# Reshaping a nanobody against a haloacid dehalogenase

The starting design is a nanobody (VHH) modelled against helices and loops of a haloacid dehalogenase from Verrucomicrobiae.

Target sequence: MRRVTDDHRAKFQRGLALYDLDGTLIAWDTQVLLCDHVLKREGWRRAYLLFFAAFLPAAKILGAEGMKRVFLSYLWRVDRRQLEVWVNELVAEFFPLRCYPAMLEMLQRDRDAGHLTVLASASPEFYVREVGRVLGFDLACGTPVEMGESMPLLPDLVNHKGEEKVRRLSEILGAPPEGIWPNSHGYSDSSADLPMLACCERNTLVNPSQVLTAIGEEKGWEIVRPGKPWQGKAGHLVEVARRITGFGGSSAPG

Starting nanobody: QVQLQESGGGLVQAGGSLRLSCAASRSSFKIYVMNWYRQPPGMQRELVATIYLNDFAIYADSVKGRFTISRDRARNTVYLQMNSLKPEDTGVYYCNARAAKSDDLFIDAYWGQGTQVTVSS

This is the structural model for those sequences.
């Protein structure tokens, strides 16, 4: 490891900015965007939908982590090089152009203030790293996904969400003194991030859920509501359904 | 490691133009973001322009419409075209690159040594 940590430590002392990805910097769940990208290029992989459907009755037992493993079956047998190619294509297509402009502005303000900027996502780390790099974050982390030379049918992972996100951030950055990182600002759209947000002095909620809105209002947190590319809950469900089946809208020019 | 070399600074009258260049060394590090900063006399360094890997660019409000950041990928060089220069644009201009190698979670910043731009009234 290089001596990069001295520069990052200096930024950390000035301030810490923690950003979630999905629904926070960008309207989409990027996991479904990658799925759509892959299915459009190798159509036979849509067969994963039958596999996923077979596990739906067990969803409560498997939990979010187990169902994420089943979802990732669409990547079965993809080798590291091919995955890298698809990740590079996806990231170039959506970042920064499809990000919320207001959130890019907030990120730039944190960078200008000399804060350590951290992208912390539940999405697979193999592409979250690239997103963070393209957007100019100092640090980017997500869900590590275990793979050998190629992606197994059910890849092993520990979901980088909730308390696990805080545990891993604490491992990398050091535990928050008395539960709060000094000069810290958290950004998220989801109540799943409440453990991370509880470690921040200030928070900004982006299109928060009803539950998270109520908490944010009680605590005096900032709330912003940038426009989304779909209308209402039904529009969102249609968008997700299109993406997980490989029939999402074209991102190509024209 | 990434080494950056700025060039193209100098003395110019208000209303004039300059083009700054920032040549990046070849390395195993992939450059994701290139920035131009400036440090006016007696003031703190401030961001001027950013260019992302996909050539999307952003600018400070004080230079928007007058400055253009661009890239020549074959020469591994980033340019800052500065038009309609004002005395307020005087300062040392620094090139900055954000780059990473392999599967490192951290993204490093690299700086050039700077080039002086002086705009006379």
């Amino acid at each position: 490891m290089r001596r990069v940590t001295d520069d990052h430590r200096a930024k950390f002392q000035r301030g810490l900015a923690l950003y979630d990805l999905d629904g926070t910097l960008i309207a989409w769940d990027t996991q479904v965007l990658l799925c759509d990208h892959v299915l459009k290029r190798e159509g036979w992989r849509r067969a994963y939908l039958l596999f996923f459907a077979a596990f739906l009755p067990a969803a409560k037992i498997l939990g979010a982590e187990g169902m994420k493993r089943v979802f990732l079956s669409y990547l079965w047998r993809v080798d590291r090089r091919q995955l890298e190619v698809w990740v590079n294509e996806l990231v170039a297509e959506f970042f920064p152009l499809r990000c919320y402009p207001a959130m890019l502005e907030m990120l730039q303000r944190d960078r200008d203030a000399g804060h350590l900027t951290v992208l912390a996502s539940a999405s697979p780390e193999f592409y979250v790293r690239e997103v963070g790099r393209v957007l100019g974050f100092d640090l980017a982390c997500g869900t590590p996904v275990e793979m050998g030379e190629s992606m197994p049918l059910l890849p092993d992972l520990v979901n980088h969400k909730g308390e696990e996100k805080v545990r891993r951030l604490s491992e990398i950055l050091g535990a928050p003194p008395e539960g709060i990182w000094p000069n810290s600002h958290g950004y998220s759209d989801s109540s799943a991030d409440l453990p991370m947000l509880a470690c921040c002095e200030r928070n900004t909620l982006v299109n928060p859920s009803q539950v998270l809105t109520a908490i944010g209002e009680e605590k005096g947190w900032e709330i912003v509501r940038p426009g989304k590319p779909w209308q209402g809950k039904a529009g969102h469900l249609v968008e997700v359904a299109r993406r997980i089946t490989g029939f999402g809208g074209s991102s190509a020019p024209g | 490691q990434v080494q950056l070399q700025e060039s193209g600074g100098g003395l110019v009258q208000a209303g004039g133009s300059l083009r700054l260049s920032c040549a990046a060394s070849r390395s195993s590090f992939k450059i994701y973001v290139m920035n131009w900063y400036r440090q006016p006399p007696g003031m703190q360094r401030e961001l001027v322009a950013t260019i992302y890997l996909n050539d999307f660019a952003i600018y400070a409000d004080s230079v928007k419409g007058r400055f253009t950041i661009s890239r020549d990928r074959a020469r591994n060089t980033v340019y800052l075209q500065m038009n309609s220069l004002k005395p307020e644009d005087t300062g040392v201009y620094y090139c900055n690159a954000r780059a990473a190698k392999s599967d490192d979670l951290f993204i490093d910043a690299y700086w050039g040594q700077g080039t002086q731009v002086t705009v006379s009234s």

All structures and binding effects here are predictions from computed models, not measurements. Numbering is sequential along each chain rather than by an antibody scheme.

The nanobody's third binding loop, CDR3, supplies much of the interface. Its Arg98 forms a salt bridge with target Asp138, while Leu105 and Ile107 pair their backbones with target Ala140 and Asp138. Between them, Phe106 rests against target His8, Leu139 and Ile172. In CDR1, Lys30 pairs with target Glu130, and Tyr32 hydrogen-bonds to target Glu130 and Arg133. In CDR2, Tyr52 and Phe56 lie against target Pro96.

Each mutant is compared with the parent, the best design so far. Residues belong to the nanobody unless marked as the target's.

## Lys98, Asn103 and Gly105

With lysine in place of Arg98, asparagine in place of Asp103 and glycine in place of Leu105, the mutant is expected to be a weaker binder. Its placement is uncertain, so only the old contacts offer clues. Lysine keeps the charge but may not reproduce arginine's hydrogen bonds to the backbone of target Gly136 and Phe137. Glycine removes a side chain that lay against target Glu125 and Arg129.

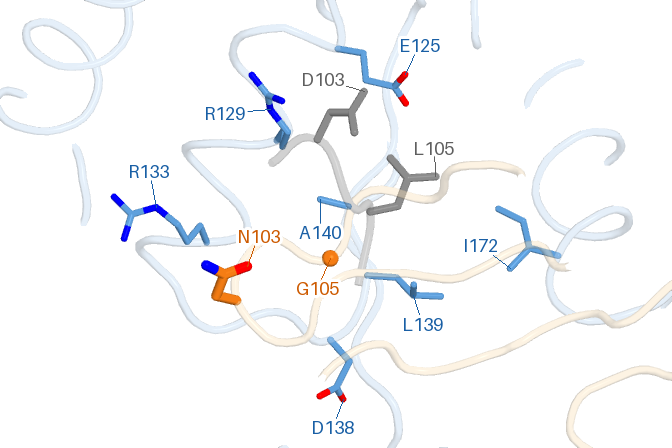
Glycine in place of Leu105 and asparagine in place of Asp103 near target Glu125, Arg129 and Arg133, with old side chains gray, new ones orange and target residues blue. In every panel, a dashed line is a polar contact in that particular model; the text follows the consensus of the predictions, so the two can differ.

## Leu100, Tyr105 and Gln110

Leucine in place of Ala100, tyrosine in place of Leu105 and glutamine in place of Tyr110 come out behind in the prediction. No reliable binding geometry emerges. Ala100 sits against target Arg133, where a larger side chain might be crowded; Tyr110 has no consistent contact to lose.

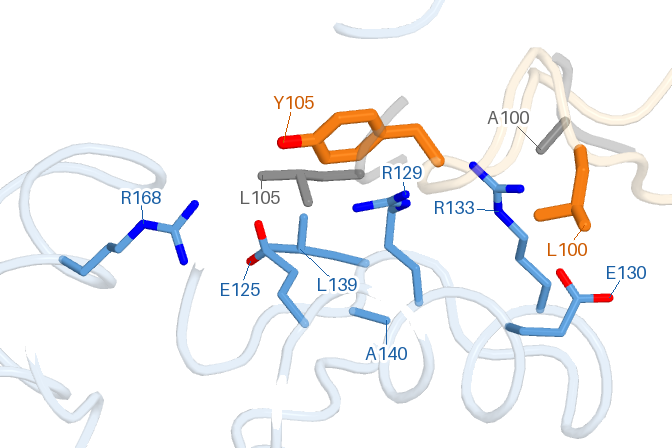
Tyrosine in place of Leu105 and leucine in place of Ala100, overlaid on the parent's pose near target Arg129 and Arg133.

## Ser56, Asn105 and Tyr106

This mutant has serine in place of Phe56, asparagine in place of Leu105 and tyrosine in place of Phe106, and is expected to bind more weakly. It cannot be placed with confidence. Every replacement makes a packing side chain more polar, and serine probably gives up the cover over target Pro96 and Leu97.

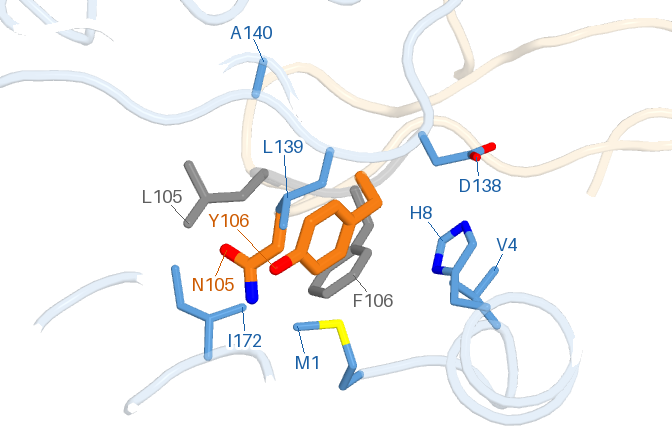
Tyrosine in place of Phe106 and asparagine in place of Leu105, overlaid on the parent's pose near target His8 and Leu139.

## Tyr29 and Arg58

Tyrosine in place of Phe29 and arginine in place of Ile58 come out ahead in the prediction. Position 29 makes no steady contact before or after. Arg58, unlike isoleucine, grazes target Leu104 and Glu105. Attraction to the glutamate could help, but such light contact explains little, and neither replacement is tested alone. This mutant becomes the parent.

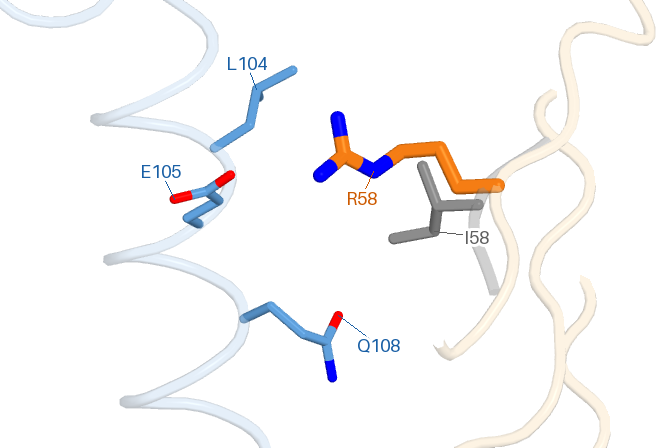
Arginine in place of Ile58, beside target Leu104, Glu105 and Gln108.

## Arg30 and Tyr103

With arginine in place of Lys30 and tyrosine in place of Asp103, a much weaker binder is expected. Its pose is unresolved. Arginine may fit the salt bridge to target Glu130 less well, or tyrosine may remove useful negative charge near target Arg129 and Arg133.

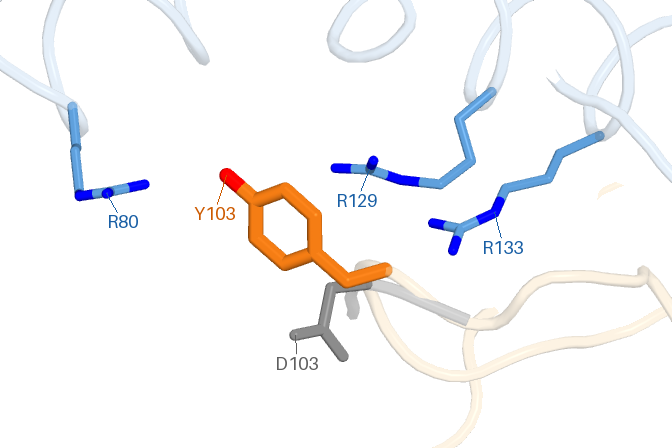
Tyrosine in place of Asp103, overlaid on the parent's pose near target Arg80, Arg129 and Arg133.

## Tyr53, Pro102 and Asp109

Tyrosine in place of Leu53, proline in place of Ser102 and aspartate in place of Ala109 put the mutant far ahead in the prediction. Where alanine only brushed target Lys11, Asp109 forms salt bridges with target Lys11 and Arg111, despite lying near the like charge of target Asp138. Pro102 keeps the backbone hydrogen bond to target Arg133 and may stiffen the loop. Tyr53 loses leucine's contact with target Val134.

Elsewhere, framework Tyr37 gains hydrogen bonds to target Gln108 and Asp112, while Tyr32 releases target Glu130 and Ala100 leaves target Arg133. The new salt bridges are a plausible benefit, but their contribution is not isolated. All three replacements carry forward.

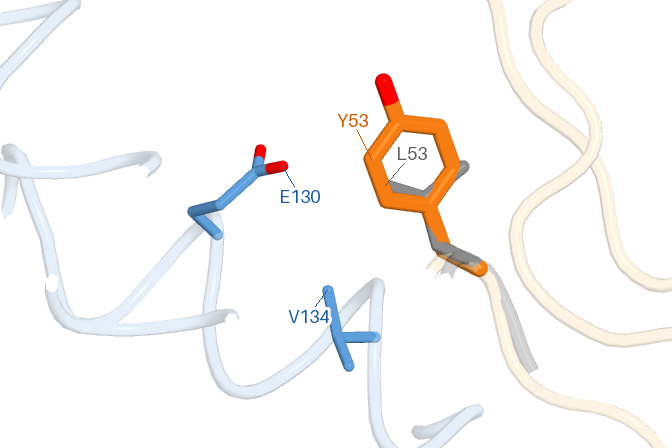
Tyrosine in place of Leu53, with target Glu130 and Val134.

## Asp105, Leu107 and Tyr108

The mutant with aspartate in place of Leu105, leucine in place of Ile107 and tyrosine in place of Asp108 is expected to be a stronger binder. Position 105 shifts from target Met1 and Leu139, its partners in the parent, to target Arg2, whose charge may suit aspartate. Leu107 retains the backbone bonds to target His8 and Asp138 and extends its packing to target Gly136 and Phe137.

Tyr108 trades a salt bridge with target Arg2 and a hydrogen bond to target His8 for packing against target Asp7 and His8. Lys30 also loses its salt bridge, so the new packing may outweigh the lost charge pairs. This mutant is now the parent.

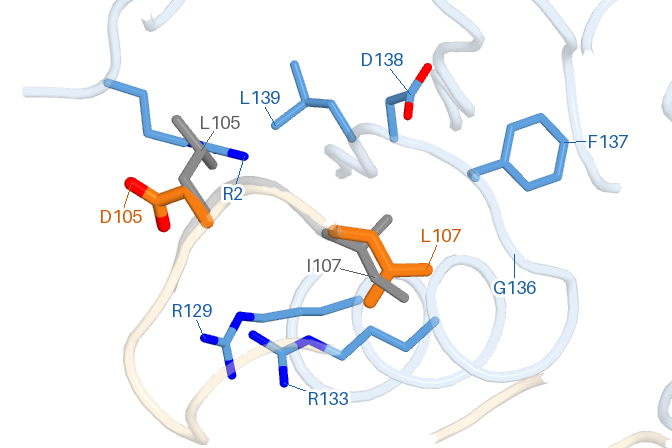
Leucine in place of Ile107 and aspartate in place of Leu105, with target Arg2, Arg133, Phe137 and Asp138.

## Gln105 and Gln106

Glutamine in place of both Asp105 and Phe106 comes out far behind in the prediction. The mutant finds no dependable pose. In the parent, Phe106 nestles among target Arg3, Val4, Thr5, His8 and Leu139, where a flexible amide is probably a poor substitute for a flat ring. The negative charge beside target Arg2 also disappears.

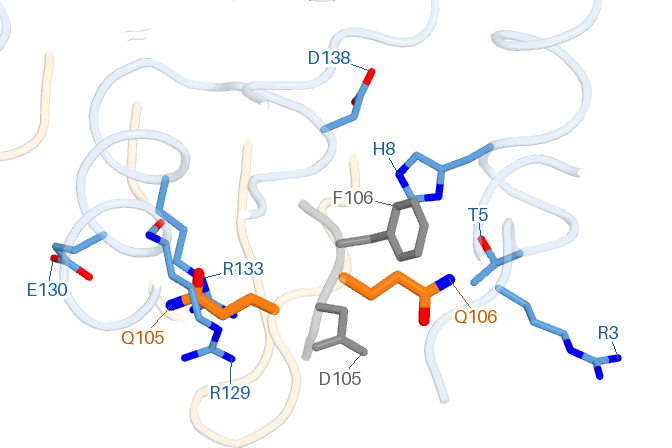
Glutamine in place of Asp105 and Phe106, overlaid on the parent's pose near target Arg3, Thr5 and His8.

## Phe53, Asn105 and Tyr106

Phenylalanine in place of Tyr53, asparagine in place of Asp105 and tyrosine in place of Phe106 are expected to make a far weaker binder. Although the changes are conservative, the placement becomes uncertain. Phe53 could presumably still touch target Val134, as Tyr53 does in this parent. Suspicion therefore falls on the lost charge at 105 or the added hydroxyl in the close packing at 106.

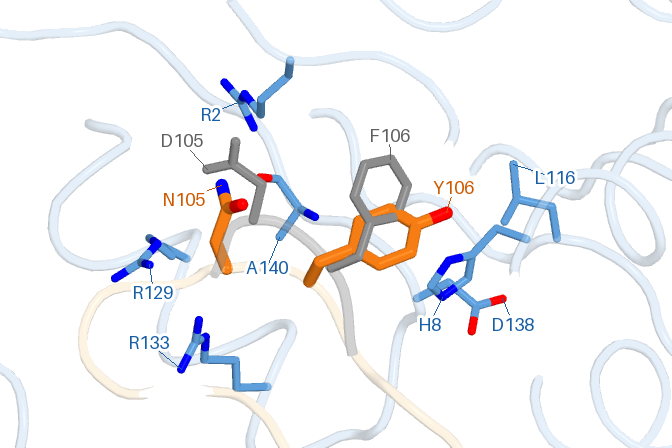
Tyrosine in place of Phe106 and asparagine in place of Asp105, overlaid on the parent's pose near target Arg2 and His8.

## Ala32, Gly54 and Ser56

With alanine in place of Tyr32, glycine in place of Asn54 and serine in place of Phe56, the mutant falls far behind in the prediction. It also docks differently. Position 32 moves from target Arg133 and Val134 to target Leu97, and position 56 from target Pro96 and Leu97 to target Arg133. Position 54 swaps hydrogen bonds with target Ala92 and Phe95 for bonds with target Arg111 and Val134. The removed side chains probably help orient the nanobody.

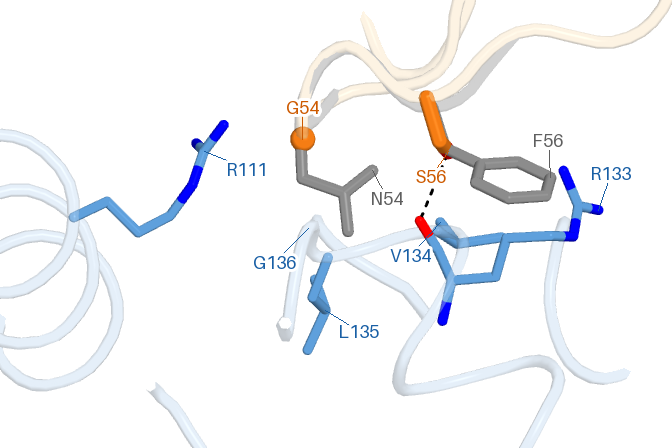
Glycine in place of Asn54 and serine in place of Phe56 near target Arg111, Arg133 and Val134, with the parent overlaid on the mutant's pose.

## Ser53, Ser101 and Ile107

Serine in place of both Tyr53 and Lys101, with isoleucine in place of Leu107, comes out about level in the prediction. Ser53 only skims target Val134, and Ile107 packs less broadly, but the backbone hydrogen bonds from 101 and 107 survive. That may explain the tolerance, since such bonds need no particular side chain. The parent is kept.

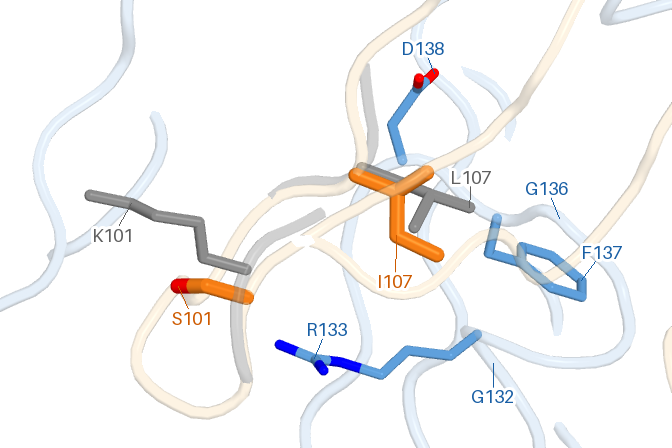
Isoleucine in place of Leu107 and serine in place of Lys101, with target Arg133, Phe137 and Asp138.

## Asp32, Gly106 and Asn107

Given aspartate in place of Tyr32, glycine in place of Phe106 and asparagine in place of Leu107, the nanobody is expected to bind much more weakly. No trustworthy pose results. The likely cost is lost packing, as rings vanish from beside target Val134 and His8 and an amide replaces the hydrocarbon against target Phe137.

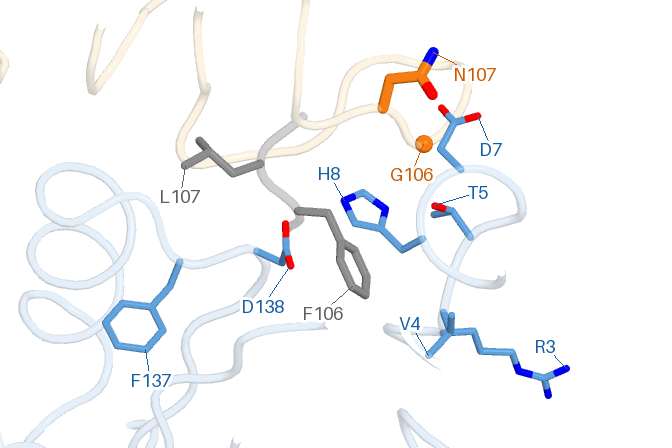
Asparagine in place of Leu107 and glycine in place of Phe106, overlaid on the parent's pose near target Val4, His8 and Phe137.

## Asp30, Leu52 and Leu108

Aspartate in place of Lys30, with leucine in place of both Tyr52 and Tyr108, lands far behind in the prediction. The binding geometry is unclear. Leucine may not match the flat rings against target Pro96 and His8, and Asp30 could repel nearby target Glu130.

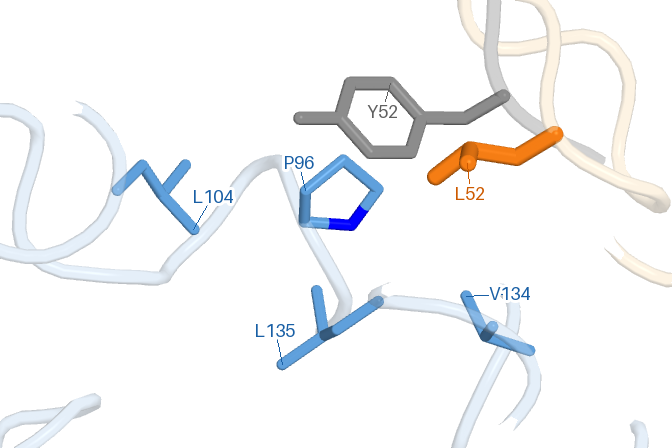
Leucine in place of Tyr52, with target Pro96, Val134 and Leu135.

## Asp102, Arg105 and Ser109

This mutant carries aspartate in place of Pro102, arginine in place of Asp105 and serine in place of Asp109, and is expected to be a far weaker binder. Without a settled pose, the causes are inferred: the loop loses proline's rigidity, a positive charge arrives beside target Arg2, and serine cannot form the salt bridge to target Lys11.

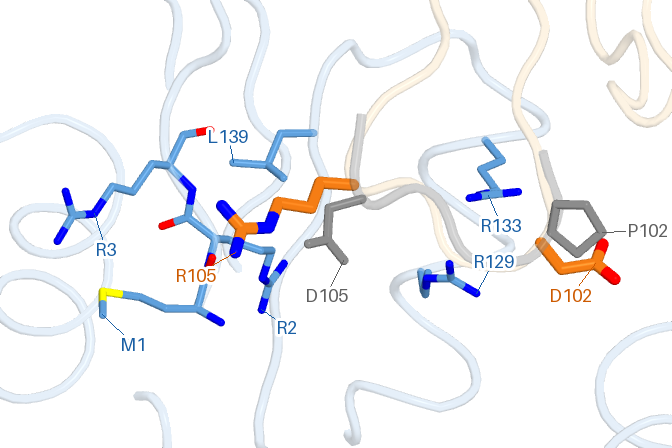
Arginine in place of Asp105 and aspartate in place of Pro102, overlaid on the parent's pose near target Arg2, Arg129 and Arg133.

## Ala105 and Gly107

Alanine in place of Asp105 and glycine in place of Leu107 come out far behind in the prediction. The mutant is not reliably positioned. Alanine drops the charge near target Arg2, while glycine removes a packing side chain and may loosen the backbone that pairs with target Asp138.

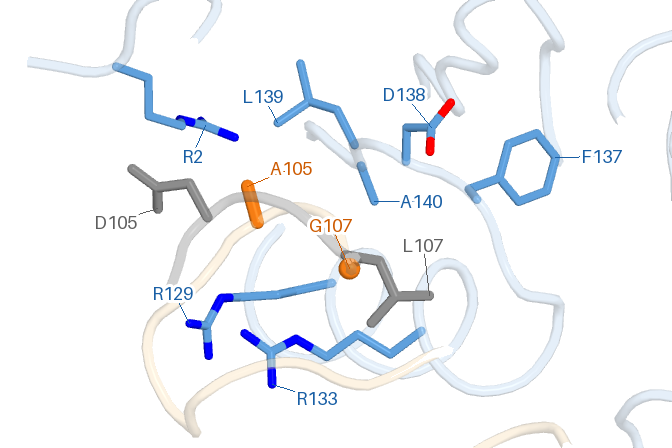
Glycine in place of Leu107 and alanine in place of Asp105, overlaid on the parent's pose near target Arg2, Phe137 and Asp138.

## Gln52, Tyr54 and Trp102

With glutamine in place of Tyr52, tyrosine in place of Asn54 and tryptophan in place of Pro102, much weaker binding is expected. Yet Gln52 still touches target Pro96, and Tyr54 hydrogen-bonds to target Asn88 and Glu130. The losses include Asn54's bonds to the backbone of target Ala92 and Phe95, and Pro102's backbone bond to target Arg129. These may matter, but the contacts do not readily explain so large a decline.

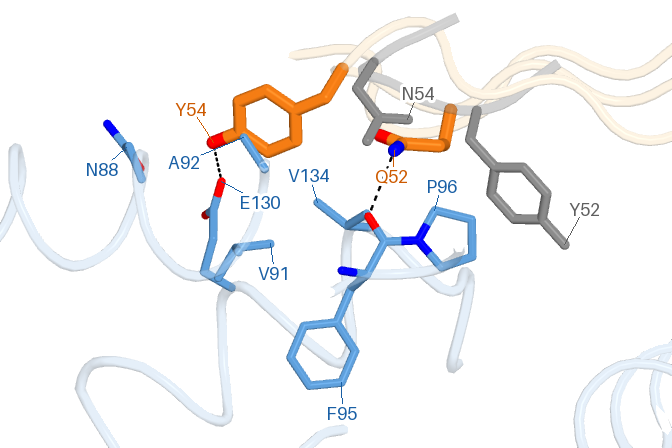
Tyrosine in place of Asn54 and glutamine in place of Tyr52, with target Asn88, Phe95, Pro96 and Glu130.

## Gln54 and Leu98

Glutamine in place of Asn54 and leucine in place of Arg98 leave the mutant far behind in the prediction. Its docking is uncertain. The longer amide may overshoot the backbone of target Ala92 and Phe95, and leucine cannot form a salt bridge with target Asp138.

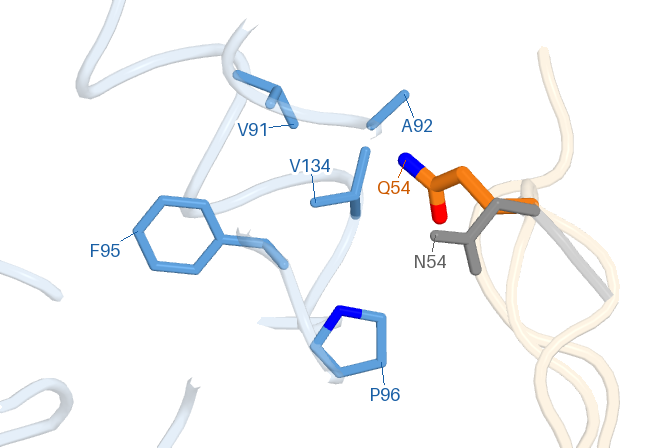
Glutamine in place of Asn54, overlaid on the parent's pose near target Ala92, Phe95 and Pro96.

## The resulting design

The best design carries Tyr29, Tyr53, Arg58, Pro102, Asp105, Leu107, Tyr108 and Asp109. Its interface is modelled with confidence, and it is expected to be a much stronger binder than the starting nanobody.

Final sequence: QVQLQESGGGLVQAGGSLRLSCAASRSSYKIYVMNWYRQPPGMQRELVATIYYNDFARYADSVKGRFTISRDRARNTVYLQMNSLKPEDTGVYYCNARAAKPDDDFLYDYWGQGTQVTVSS

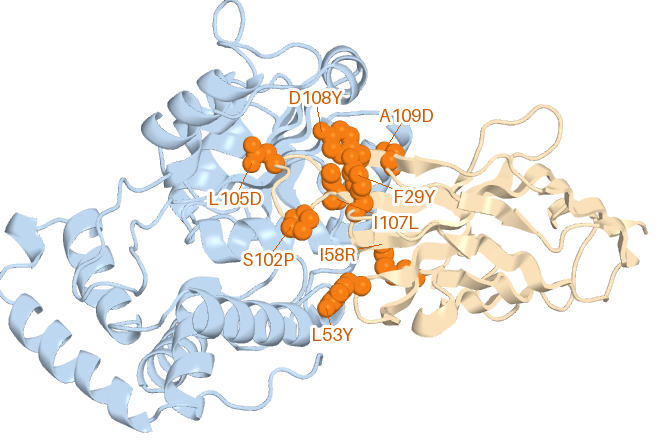
The final complex, with the target pale blue, the nanobody pale orange and side chains that differ from the start as orange spheres.

## What this target wants from a binder

The predictions favor a CDR3 whose backbone hydrogen-bonds to target His8, Arg129, Arg133 and Asp138. Packing comes from phenylalanine at 106, leucine or isoleucine at 107 and tyrosine at 108, with proline at 102 possibly steadying the loop. Charges match their local partners: Arg98 with target Asp138, Asp109 with target Lys11, and Asp105 near target Arg2.

Outside CDR3, the favored pattern is an aromatic ring at 32 against target Arg133 and Val134, rings at 52 and 56 around target Pro96, and a short amide at 54 bonding to the target's backbone. Tyr37, Leu47 and Arg58 extend the interface along the helix bearing target Gln108. Positions 53 and 101 appear tolerant of serine.

The predictions discourage stripping the aromatic contacts, putting glycine or polar side chains at 106 and 107, and breaking the charge pairs at 98 and 109. Because replacements come in groups, each single-position preference remains an inference.